A binder for this site on the DUF1722 domain-containing protein from Streptococcus has to solve two chemical problems at once. It must cover a mostly helical surface bearing exposed hydrophobic side chains, and it must accommodate the acidic and basic groups interspersed among them. All structures and binding outcomes here are computed predictions, and none comes from an experiment.

Target sequence: MVEKSIKKQAEELWARYKYEVLSQSPKIYLEIRQYLKSDVVDLSEVHRLIEQARGMEENRQYVYTAMQHMWGYFKKVARPEEKRDFLFRLEQYAAGSVDKGTLIKALQDLLKHYPNTYLSNTSILKEDDE

Starting design, an 81-residue minibinder: NNMDAIMDARAKELIAEAFQLADQVRAEKDPDKQDDLFSALLKVYKELLIVMNNYKMSPETIEGGRKLAERIEEIIREADQ

The predicted pose of the binder on its target:
């Protein structure tokens, strides 16, 4: 019923991709946040910046930080076992012993048990091939 | 090589330290102190993994690392008890 403004569409697009972008490039993450402070935004520019971040080579420190941010939504609801398991996997990732898919799967499982609106549509947790 | 042998010895020290911390986690009754000990264990484990991933380890060290990972997984499963 309600037709969304371009600004609102851009903000919703950003909300969907912001953790994926953060995991690839904190620089581009900040660029998009700054761009969206404008009253008038171009949806194709937000898409372009998202795709630029997605094309970058994986950086384990950036991925680690983004996973910690998403974990933050579960800290108060997770059981002690779930907390220790996630922290263990996070340190394994940091050390190079497991891949990003291991962390994504762990967060997907947490989201299934503890649904929340902030992560329900986030792109990094919805991709089947990651 | 010489660096591999030095770092293998370092890994054995980290494994021993980690098992001592794991024993302390299991023995600790105060949940807050138990969490602090578990965090310390994971810091040592992370350092161990970095060493093991960057240098050639002896079979003994590889087996020690495997056993340590199993112990940490047991401690994780015990967290709700």
């Amino acid at each position: 019923m309600v037709e969304k403004s371009i600004k609102k569409q851009a903000e919703e697009l950003w909300a969907r991709y912001k953790y994926e972008v953060l995991s690839q490039s904190p620089k581009i993450y900040l660029e998009i946040r700054q761009y969206l402070k404008s009253d008038v935004v171009d949806l194709s520019e937000v898409h372009r910046l998202i795709e630029q971040a997605r094309g970058m080579e994986e950086n384990r420190q950036y991925v680690y930080t983004a996973m910690q941010h998403m974990w933050g939504y579960f800290k108060k609801v997770a059981r002690p076992e779930e907390k220790r398991d996630f922290l263990f996997r996070l340190e394994q990732y940091a050390a190079g012993s497991v891949d990003k898919g291991t962390l994504i799967k762990a967060l997907q499982d947490l989201l299934k048990h503890y649904p929340n609106t902030y992560l329900s549509n986030t792109s990094i947790l919805k991709e089947d091939d990651e | 090589n010489n660096m591999d042998a030095i770092m293998d010895a370092r890994a054995k020290e980290l494994i021993a330290e980690a098992f001592q911390l794991a024993d302390q986690v299991r023995a600790e009754k105060d949940p807050d102190k138990q969490d602090d000990l578990f965090s310390a264990l994971l810091k040592v484990y992370k350092e161990l993994l970095i060493v093991m991933n960057n240098y050639k380890m002896s079979p003994e060290t590889i087996e020690g690392g495997r056993k340590l990972a199993e112990r940490i997984e047991e401690i994780i499963r015990e967290a709700d008890q």

The binder meets the target through its second and third helices and the loop that follows. Its Leu42, Tyr45, Ile72 and Ile76 gather around target Phe88. To one side, binder Asp35 and Asp80 pair with target Arg84 and Arg79, respectively. To the other, binder Lys46 pairs with target Glu91, and binder Leu49, Ile50 and Asn53 meet target Ala95. Every mutation is made in the binder, and each mutant is built on and compared with the current lead, initially the starting design.

Ile75Val shortens a third-helix residue that only grazes target Arg84. The prediction flags it as probably neutral for affinity, and the lead is unchanged. Valine keeps the same faint contact, so the missing methyl group appears to contribute little.

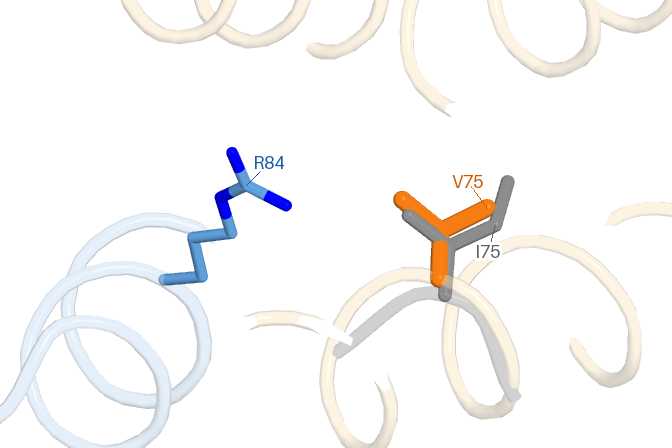
Ile75Val beside target Arg84, with the old side chain gray, the new one orange and target residues blue, as in all the close-ups. Dashes in these pictures mark polar contacts in a single prediction; the text follows the consensus of the predictions, so the two can differ.

Ala79Gly removes a methyl group that rests against target Pro80, Glu81 and Arg84. The mutant is predicted to bind far more weakly than the current lead. No reliable bound arrangement emerges. Glycine probably costs both a close-fitting contact and some stability at the end of the third helix.

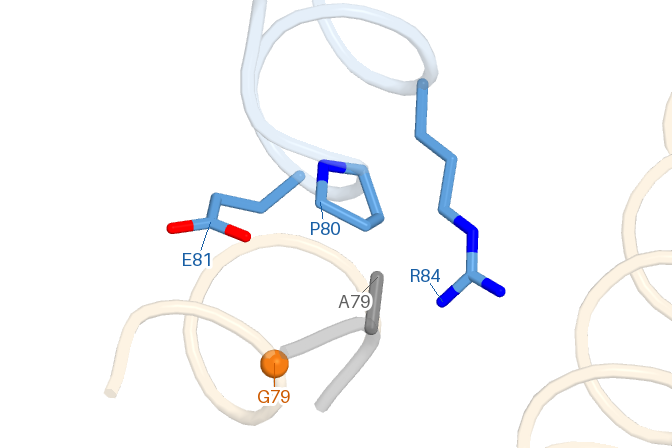
Ala79Gly with target Pro80, Glu81 and Arg84.

Leu49Lys puts a charge on the second helix where leucine lies against target Gln92 and Ala95. The computed outcome is a loss of binding. Lysine still reaches Ala95 but not Gln92, while binder Lys46 loses its salt bridge to target Glu91 and binder Ile50 leaves Ala95. Binder Asp35 gains a salt bridge to target Lys83, but binder Glu73 comes near the like charge of target Asp85. Leucine seems to help seat this whole stretch of helix.

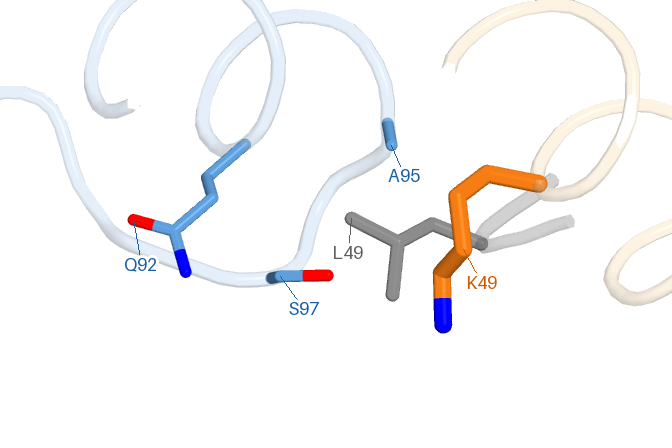
Leu49Lys with target Gln92, Ala95 and Ser97.

Asn53Gln lengthens a side chain that hydrogen-bonds to the backbone of target Ala95. Modeling suggests that the binder retains about the same affinity, so the lead stands. Glutamine makes the same bond, and binder Asp35 again pairs with target Lys83. Either amide apparently serves at this edge of the site.

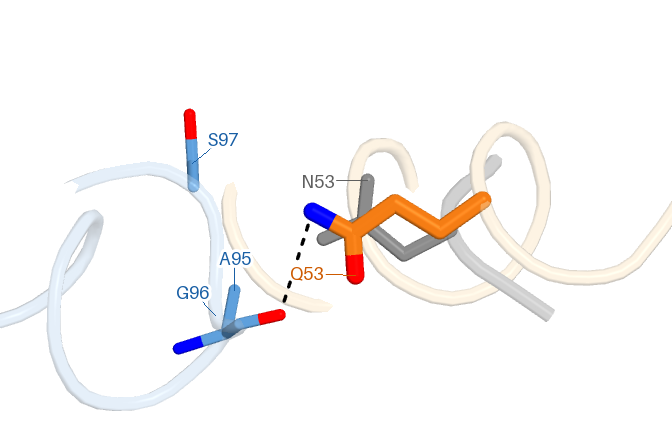
Asn53Gln with target Ala95, Gly96 and Ser97.

Ile72Lys replaces a branched hydrocarbon that sits against target Phe88. The mutant's affinity is estimated to be far below that of the current lead. It cannot be placed on the target with confidence, plausibly because a charged amine is costly to bury in the nonpolar cluster around the ring.

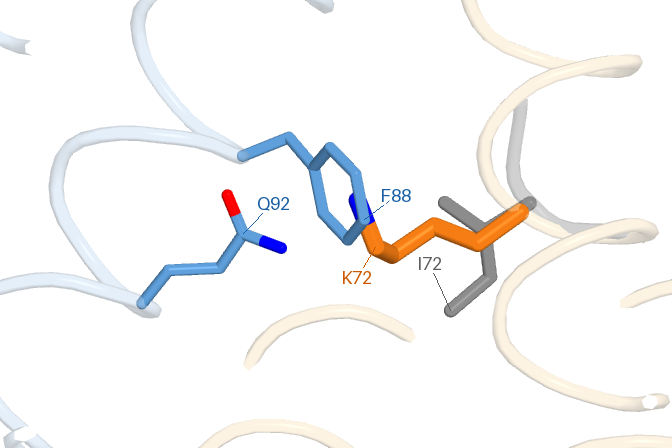
Ile72Lys overlaid on the lead's pose, with target Phe88 and Gln92.

Tyr45His, Lys46Phe, Leu49Tyr and Asp80Ser come together. The original residues contact, in order, target Phe88, Glu91, Gln92 with Ala95, and Arg79 with Glu81. Adding these mutations is expected to make binding much weaker. The model finds no convincing complex. The set removes the charges that paired with Glu91 and Arg79 and reshapes the hydrophobic face, so no single mutation can be blamed.

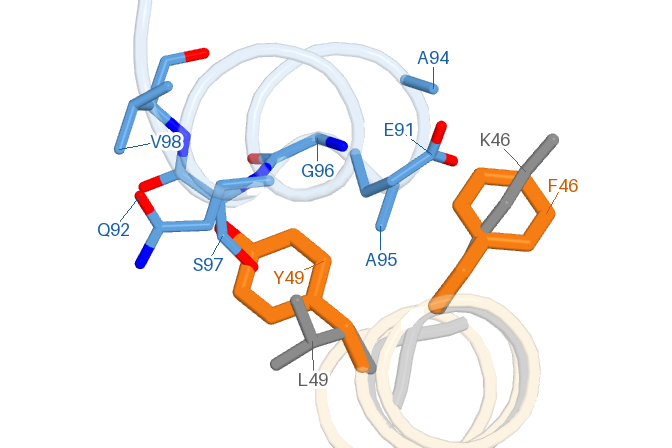
Leu49Tyr and Lys46Phe overlaid on the lead's pose, with target Glu91, Gln92, Ala94 and Ala95 among the residues drawn.

Phe38Met, Leu42Met, Tyr45Arg and Ile76Leu alter the middle of the interface. Binder Phe38 leans on target Arg84, Leu42 on Leu87, Phe88 and Glu91, Tyr45 on Phe88, and Ile76 on Glu81, Arg84, Asp85 and Phe88. The prediction flags a large affinity loss, with no dependable docking. Most of these swaps stay hydrophobic, but their shapes change and an arginine arrives beside Phe88. Their effects cannot be separated here.

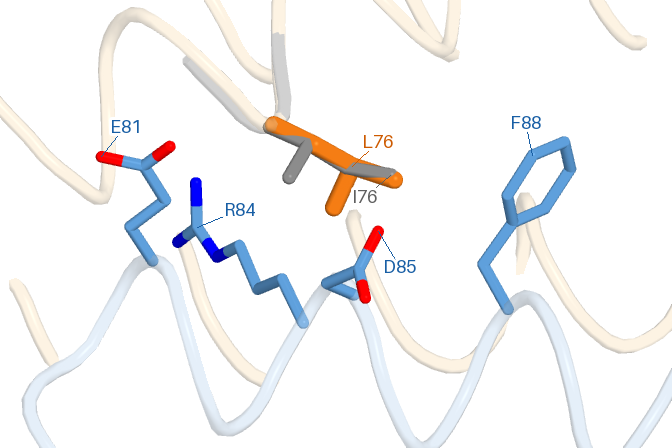
Ile76Leu overlaid on the lead's pose, with target Glu81, Arg84, Asp85 and Phe88.

The next mutant combines Val25Gln, Leu49Arg, Asn53Leu and Ile72Trp. Binder Val25, in the first helix, brushes target Arg84, while Leu49 and Asn53 meet target Ala95 and Ile72 meets target Phe88. This binder is predicted to fall far short of the current lead, and its placement is uncertain. A charge at 49, the loss of the amide at 53 and crowding at 72 could each contribute.

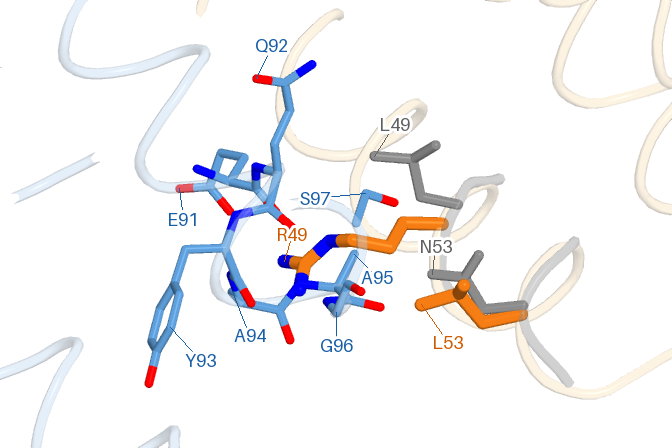
Leu49Arg and Asn53Leu overlaid on the lead's pose, with the target stretch from Glu91 to Ser97.

Leu42Arg changes the residue lying across target Leu87, Phe88 and Glu91. The modeled result is a severe loss of binding, without a well-defined complex. Although arginine might in principle pair with Glu91, its charge would sit against Leu87 and Phe88, which probably need a nonpolar partner.

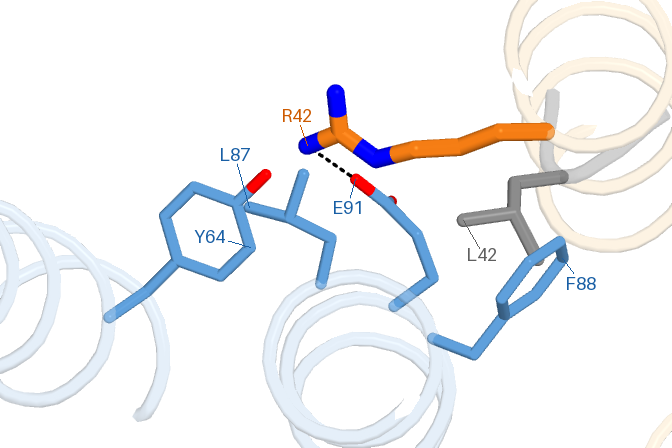
Leu42Arg with target Tyr64, Leu87, Phe88 and Glu91.

Tyr45Arg, now alone, removes an aromatic neighbor of target Phe88. Modeling suggests that the binder loses much of its affinity, and no trustworthy pose remains. A flexible, charged chain seems a poor substitute for the broad ring. This mutation could by itself explain the result for the earlier combination containing it, though that does not clear its companions.

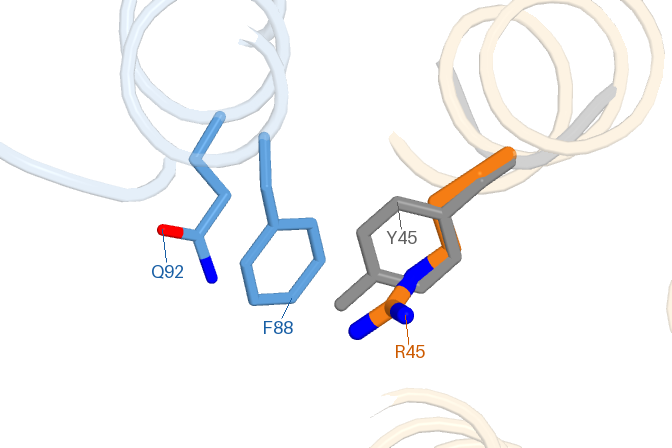
Tyr45Arg overlaid on the lead's pose, with target Phe88 and Gln92.

Asp80Gln neutralizes a loop residue with mixed interactions. The aspartate forms a salt bridge with target Arg79 and a hydrogen bond to the backbone of target Glu81, but also lies near that glutamate's negative charge. Estimated affinity is lower than the current lead's. Glutamine touches Glu81 but keeps neither bond, which suggests that those bonds outweigh the repulsion.

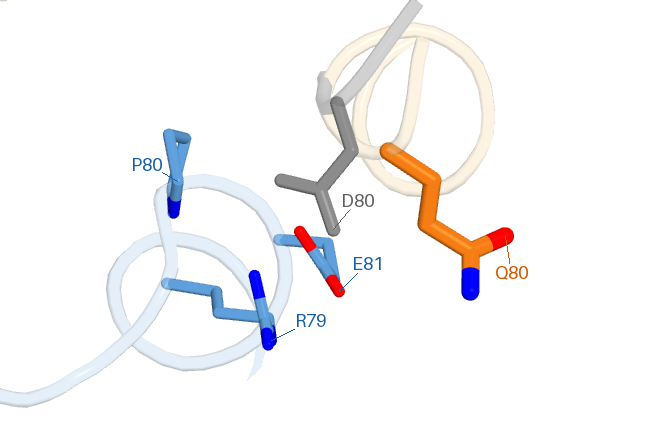
Asp80Gln with target Arg79, Pro80 and Glu81.

Phe38Trp enlarges the ring that rests on target Arg84. Adding it should, by the prediction, weaken binding greatly. The complex is no longer modeled with confidence. Tryptophan often pairs well with arginine, so the likelier difficulty is fitting its wide, fused rings into this space.

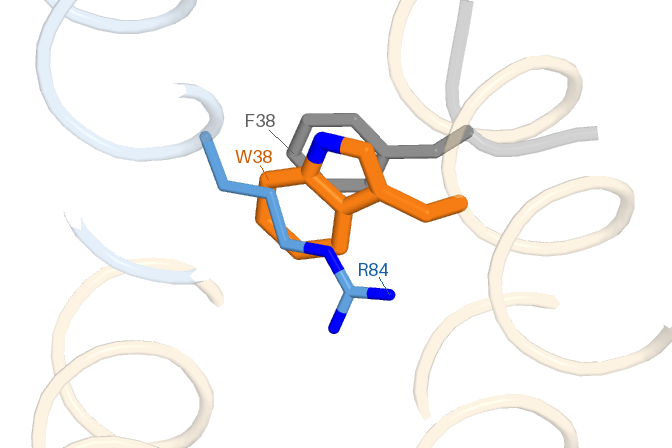
Phe38Trp with target Arg84.

Arg77Tyr changes a third-helix residue that has only glancing contact with target Glu81. It is flagged for a large predicted drop in affinity, and yields no reliable pose. So slight a contact does not explain this. The arginine may help through longer-range attraction or by supporting the binder's own fold.

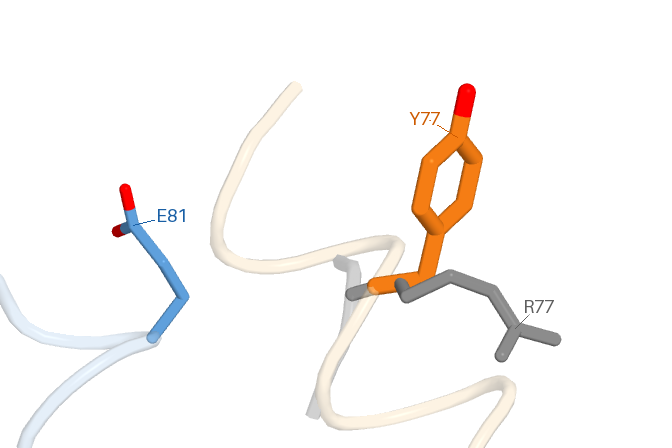
Arg77Tyr with target Glu81.

Ile75Tyr puts a large ring where isoleucine skims target Arg84. The mutant is computed to bind much less well than the current lead, with no settled position on the target. Since valine is tolerated here, bulk is the likely cause, perhaps through disturbed packing between the binder's helices.

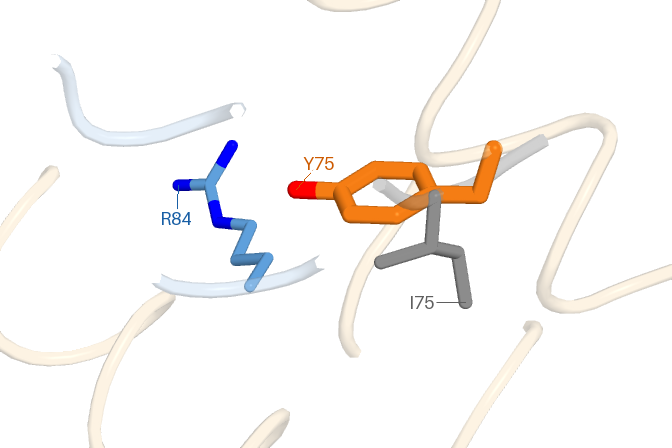
Ile75Tyr with target Arg84.

Ala16Glu, Phe38Trp, Ile50Pro and Asp80Asn are made together. Binder Ala16 has no persistent target contact, Phe38 meets target Arg84, Ile50 meets target Ala95, and Asp80 pairs with target Arg79. The predicted outcome is a heavy loss, and no credible complex forms. Phe38Trp does comparable harm alone, while a proline within the second helix and an uncharged residue at 80 may add to it.

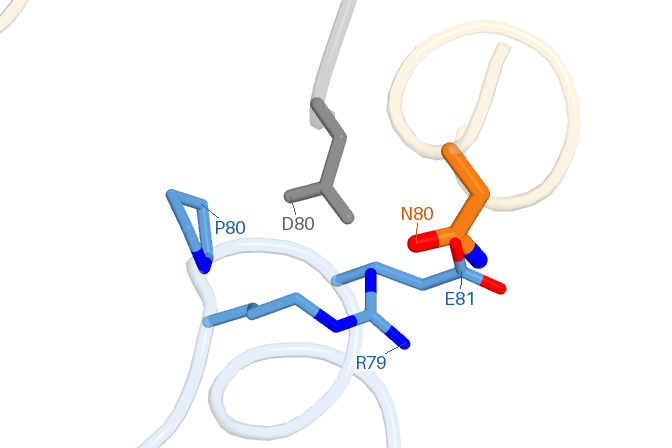
Asp80Asn overlaid on the lead's pose, with target Arg79, Pro80 and Glu81.

Tyr45Asn trades the ring beside target Phe88 for a small amide. Modeling points to a steep fall in affinity. Asparagine hardly reaches Phe88, and binder Glu73 loses its hold on that ring too, although binder Asp35 picks up target Lys83. Taken with the arginine mutant, this suggests that position 45 needs tyrosine's broad, largely nonpolar surface.

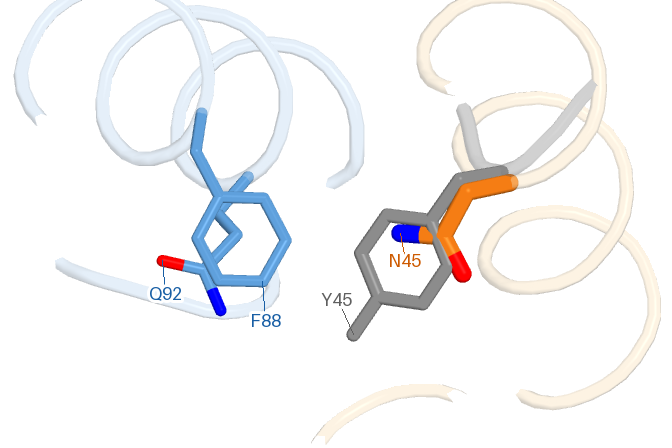
Tyr45Asn with target Phe88 and Gln92.

Leu42Ile, Lys46Arg, Asn53Asp and Ile76Phe form another set. Binder Leu42 and Ile76 flank target Phe88, Lys46 pairs with target Glu91, and Asn53 bonds to the backbone of target Ala95. Affinity is estimated to be far lower than the current lead's, and the binding geometry is unresolved. Altered shapes around Phe88 could be responsible, as could an aspartate that cannot donate a hydrogen bond, but neither is isolated.

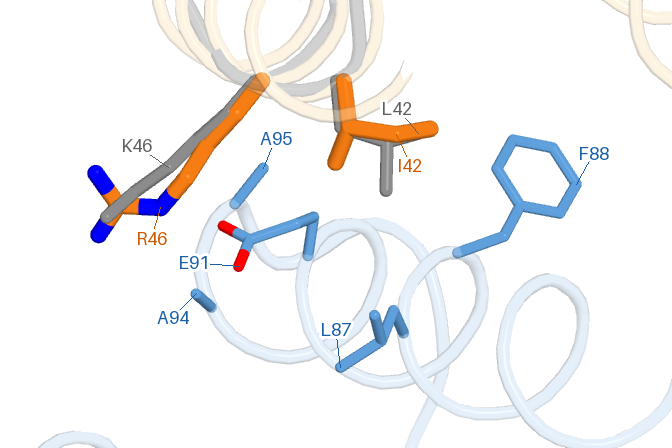
Lys46Arg and Leu42Ile overlaid on the lead's pose, with target Leu87, Phe88, Glu91, Ala94 and Ala95.

Lys46Arg is next made alone, at the residue that lies along target Glu91 and forms a salt bridge with it. Adding this mutation is expected to make binding tighter, and the mutant becomes the current lead. Arginine keeps both interactions and also reaches target Ala94. Its longer, flat-ended side chain probably covers more surface while preserving the charge pair. The preceding set's loss therefore likely arises from its other mutations.

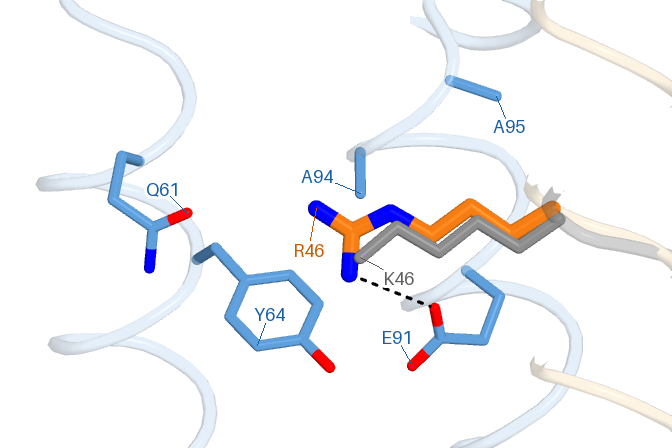
Lys46Arg with target Gln61, Tyr64, Glu91, Ala94 and Ala95.

Ala9Val, Gln20Ser, Phe38Tyr and Glu73Lys are added to the lead carrying Arg46. Binder Ala9 and Gln20 have no consistent target contact, Phe38 rests on target Arg84, and Glu73 now only grazes target Phe88. The prediction flags an affinity gain, and this mutant becomes the lead. Tyr38 keeps the contact with Arg84 and adds a hydrogen bond to its backbone, while Lys73 settles against Phe88. Val9 and Ser20 remain out of contact. The added hydroxyl and the charge reversal near target Asp85 are plausible contributors, but no mutation can be credited individually.

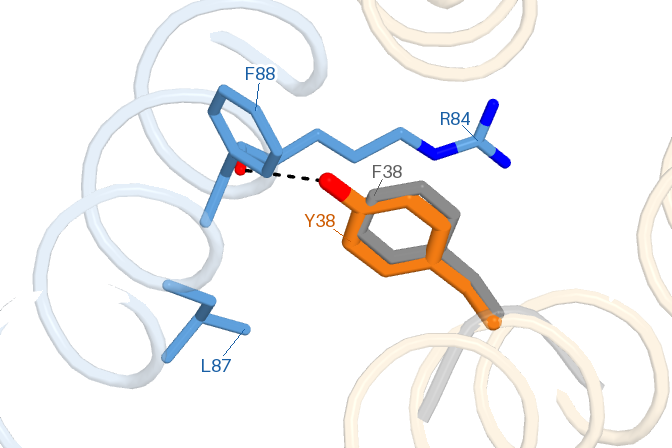
Phe38Tyr with target Arg84, Leu87 and Phe88.

This mutant is the best design overall, carrying Ala9Val, Gln20Ser, Phe38Tyr, Lys46Arg and Glu73Lys. It is predicted to bind far better than the starting design, with a confidently modeled interface.

Final design: NNMDAIMDVRAKELIAEAFSLADQVRAEKDPDKQDDLYSALLKVYRELLIVMNNYKMSPETIEGGRKLAERIKEIIREADQ

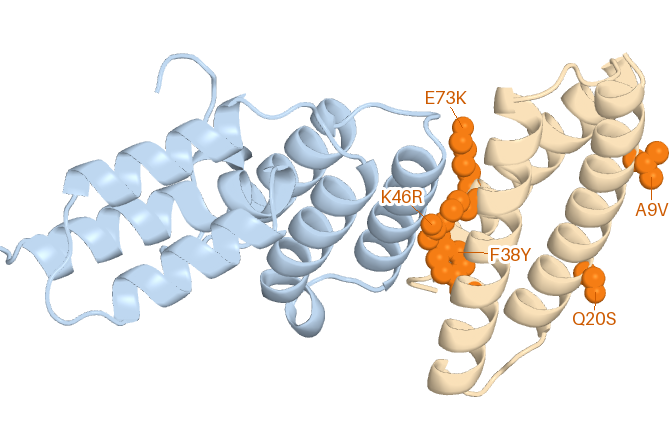
The final complex, with the target pale blue, the binder pale orange and side chains that differ from the start shown as orange spheres.

In the final model, binder Arg46 also hydrogen-bonds to target Tyr64, and binder Lys43 joins it in pairing with target Glu91. Binder Asp35 pairs with target Lys83, and binder Asn53 adds a hydrogen bond to target Ser97. Target Arg84 gains hydrogen bonds with binder Gln34 and the backbone of binder Ile75.

The predictions favor, above all, a close-fitting nonpolar surround for target Phe88, built from binder Leu42, Tyr45, Ile72 and Ile76, although Ile76 is never varied alone. Next to it, they favor leucine at 49 against target Gln92 and Ala95, and alanine at 79 against target Pro80. Around this center they favor matched polar groups: arginine at 46 for target Glu91, aspartate at 80 for target Arg79, and either amide at 53 for the backbone of target Ala95. Position 38 suits a single aromatic ring against target Arg84, with Tyr38 and Lys73 supported only as part of a group.

The predictions argue against positive charges at binder positions 42, 45, 49 and 72, a small polar residue at 45, glycine at 79, tryptophan at 38 and loss of the acid at 80. They also favor keeping isoleucine or valine at 75 and arginine at 77, where tyrosine is poorly tolerated even though the original residues scarcely meet the target.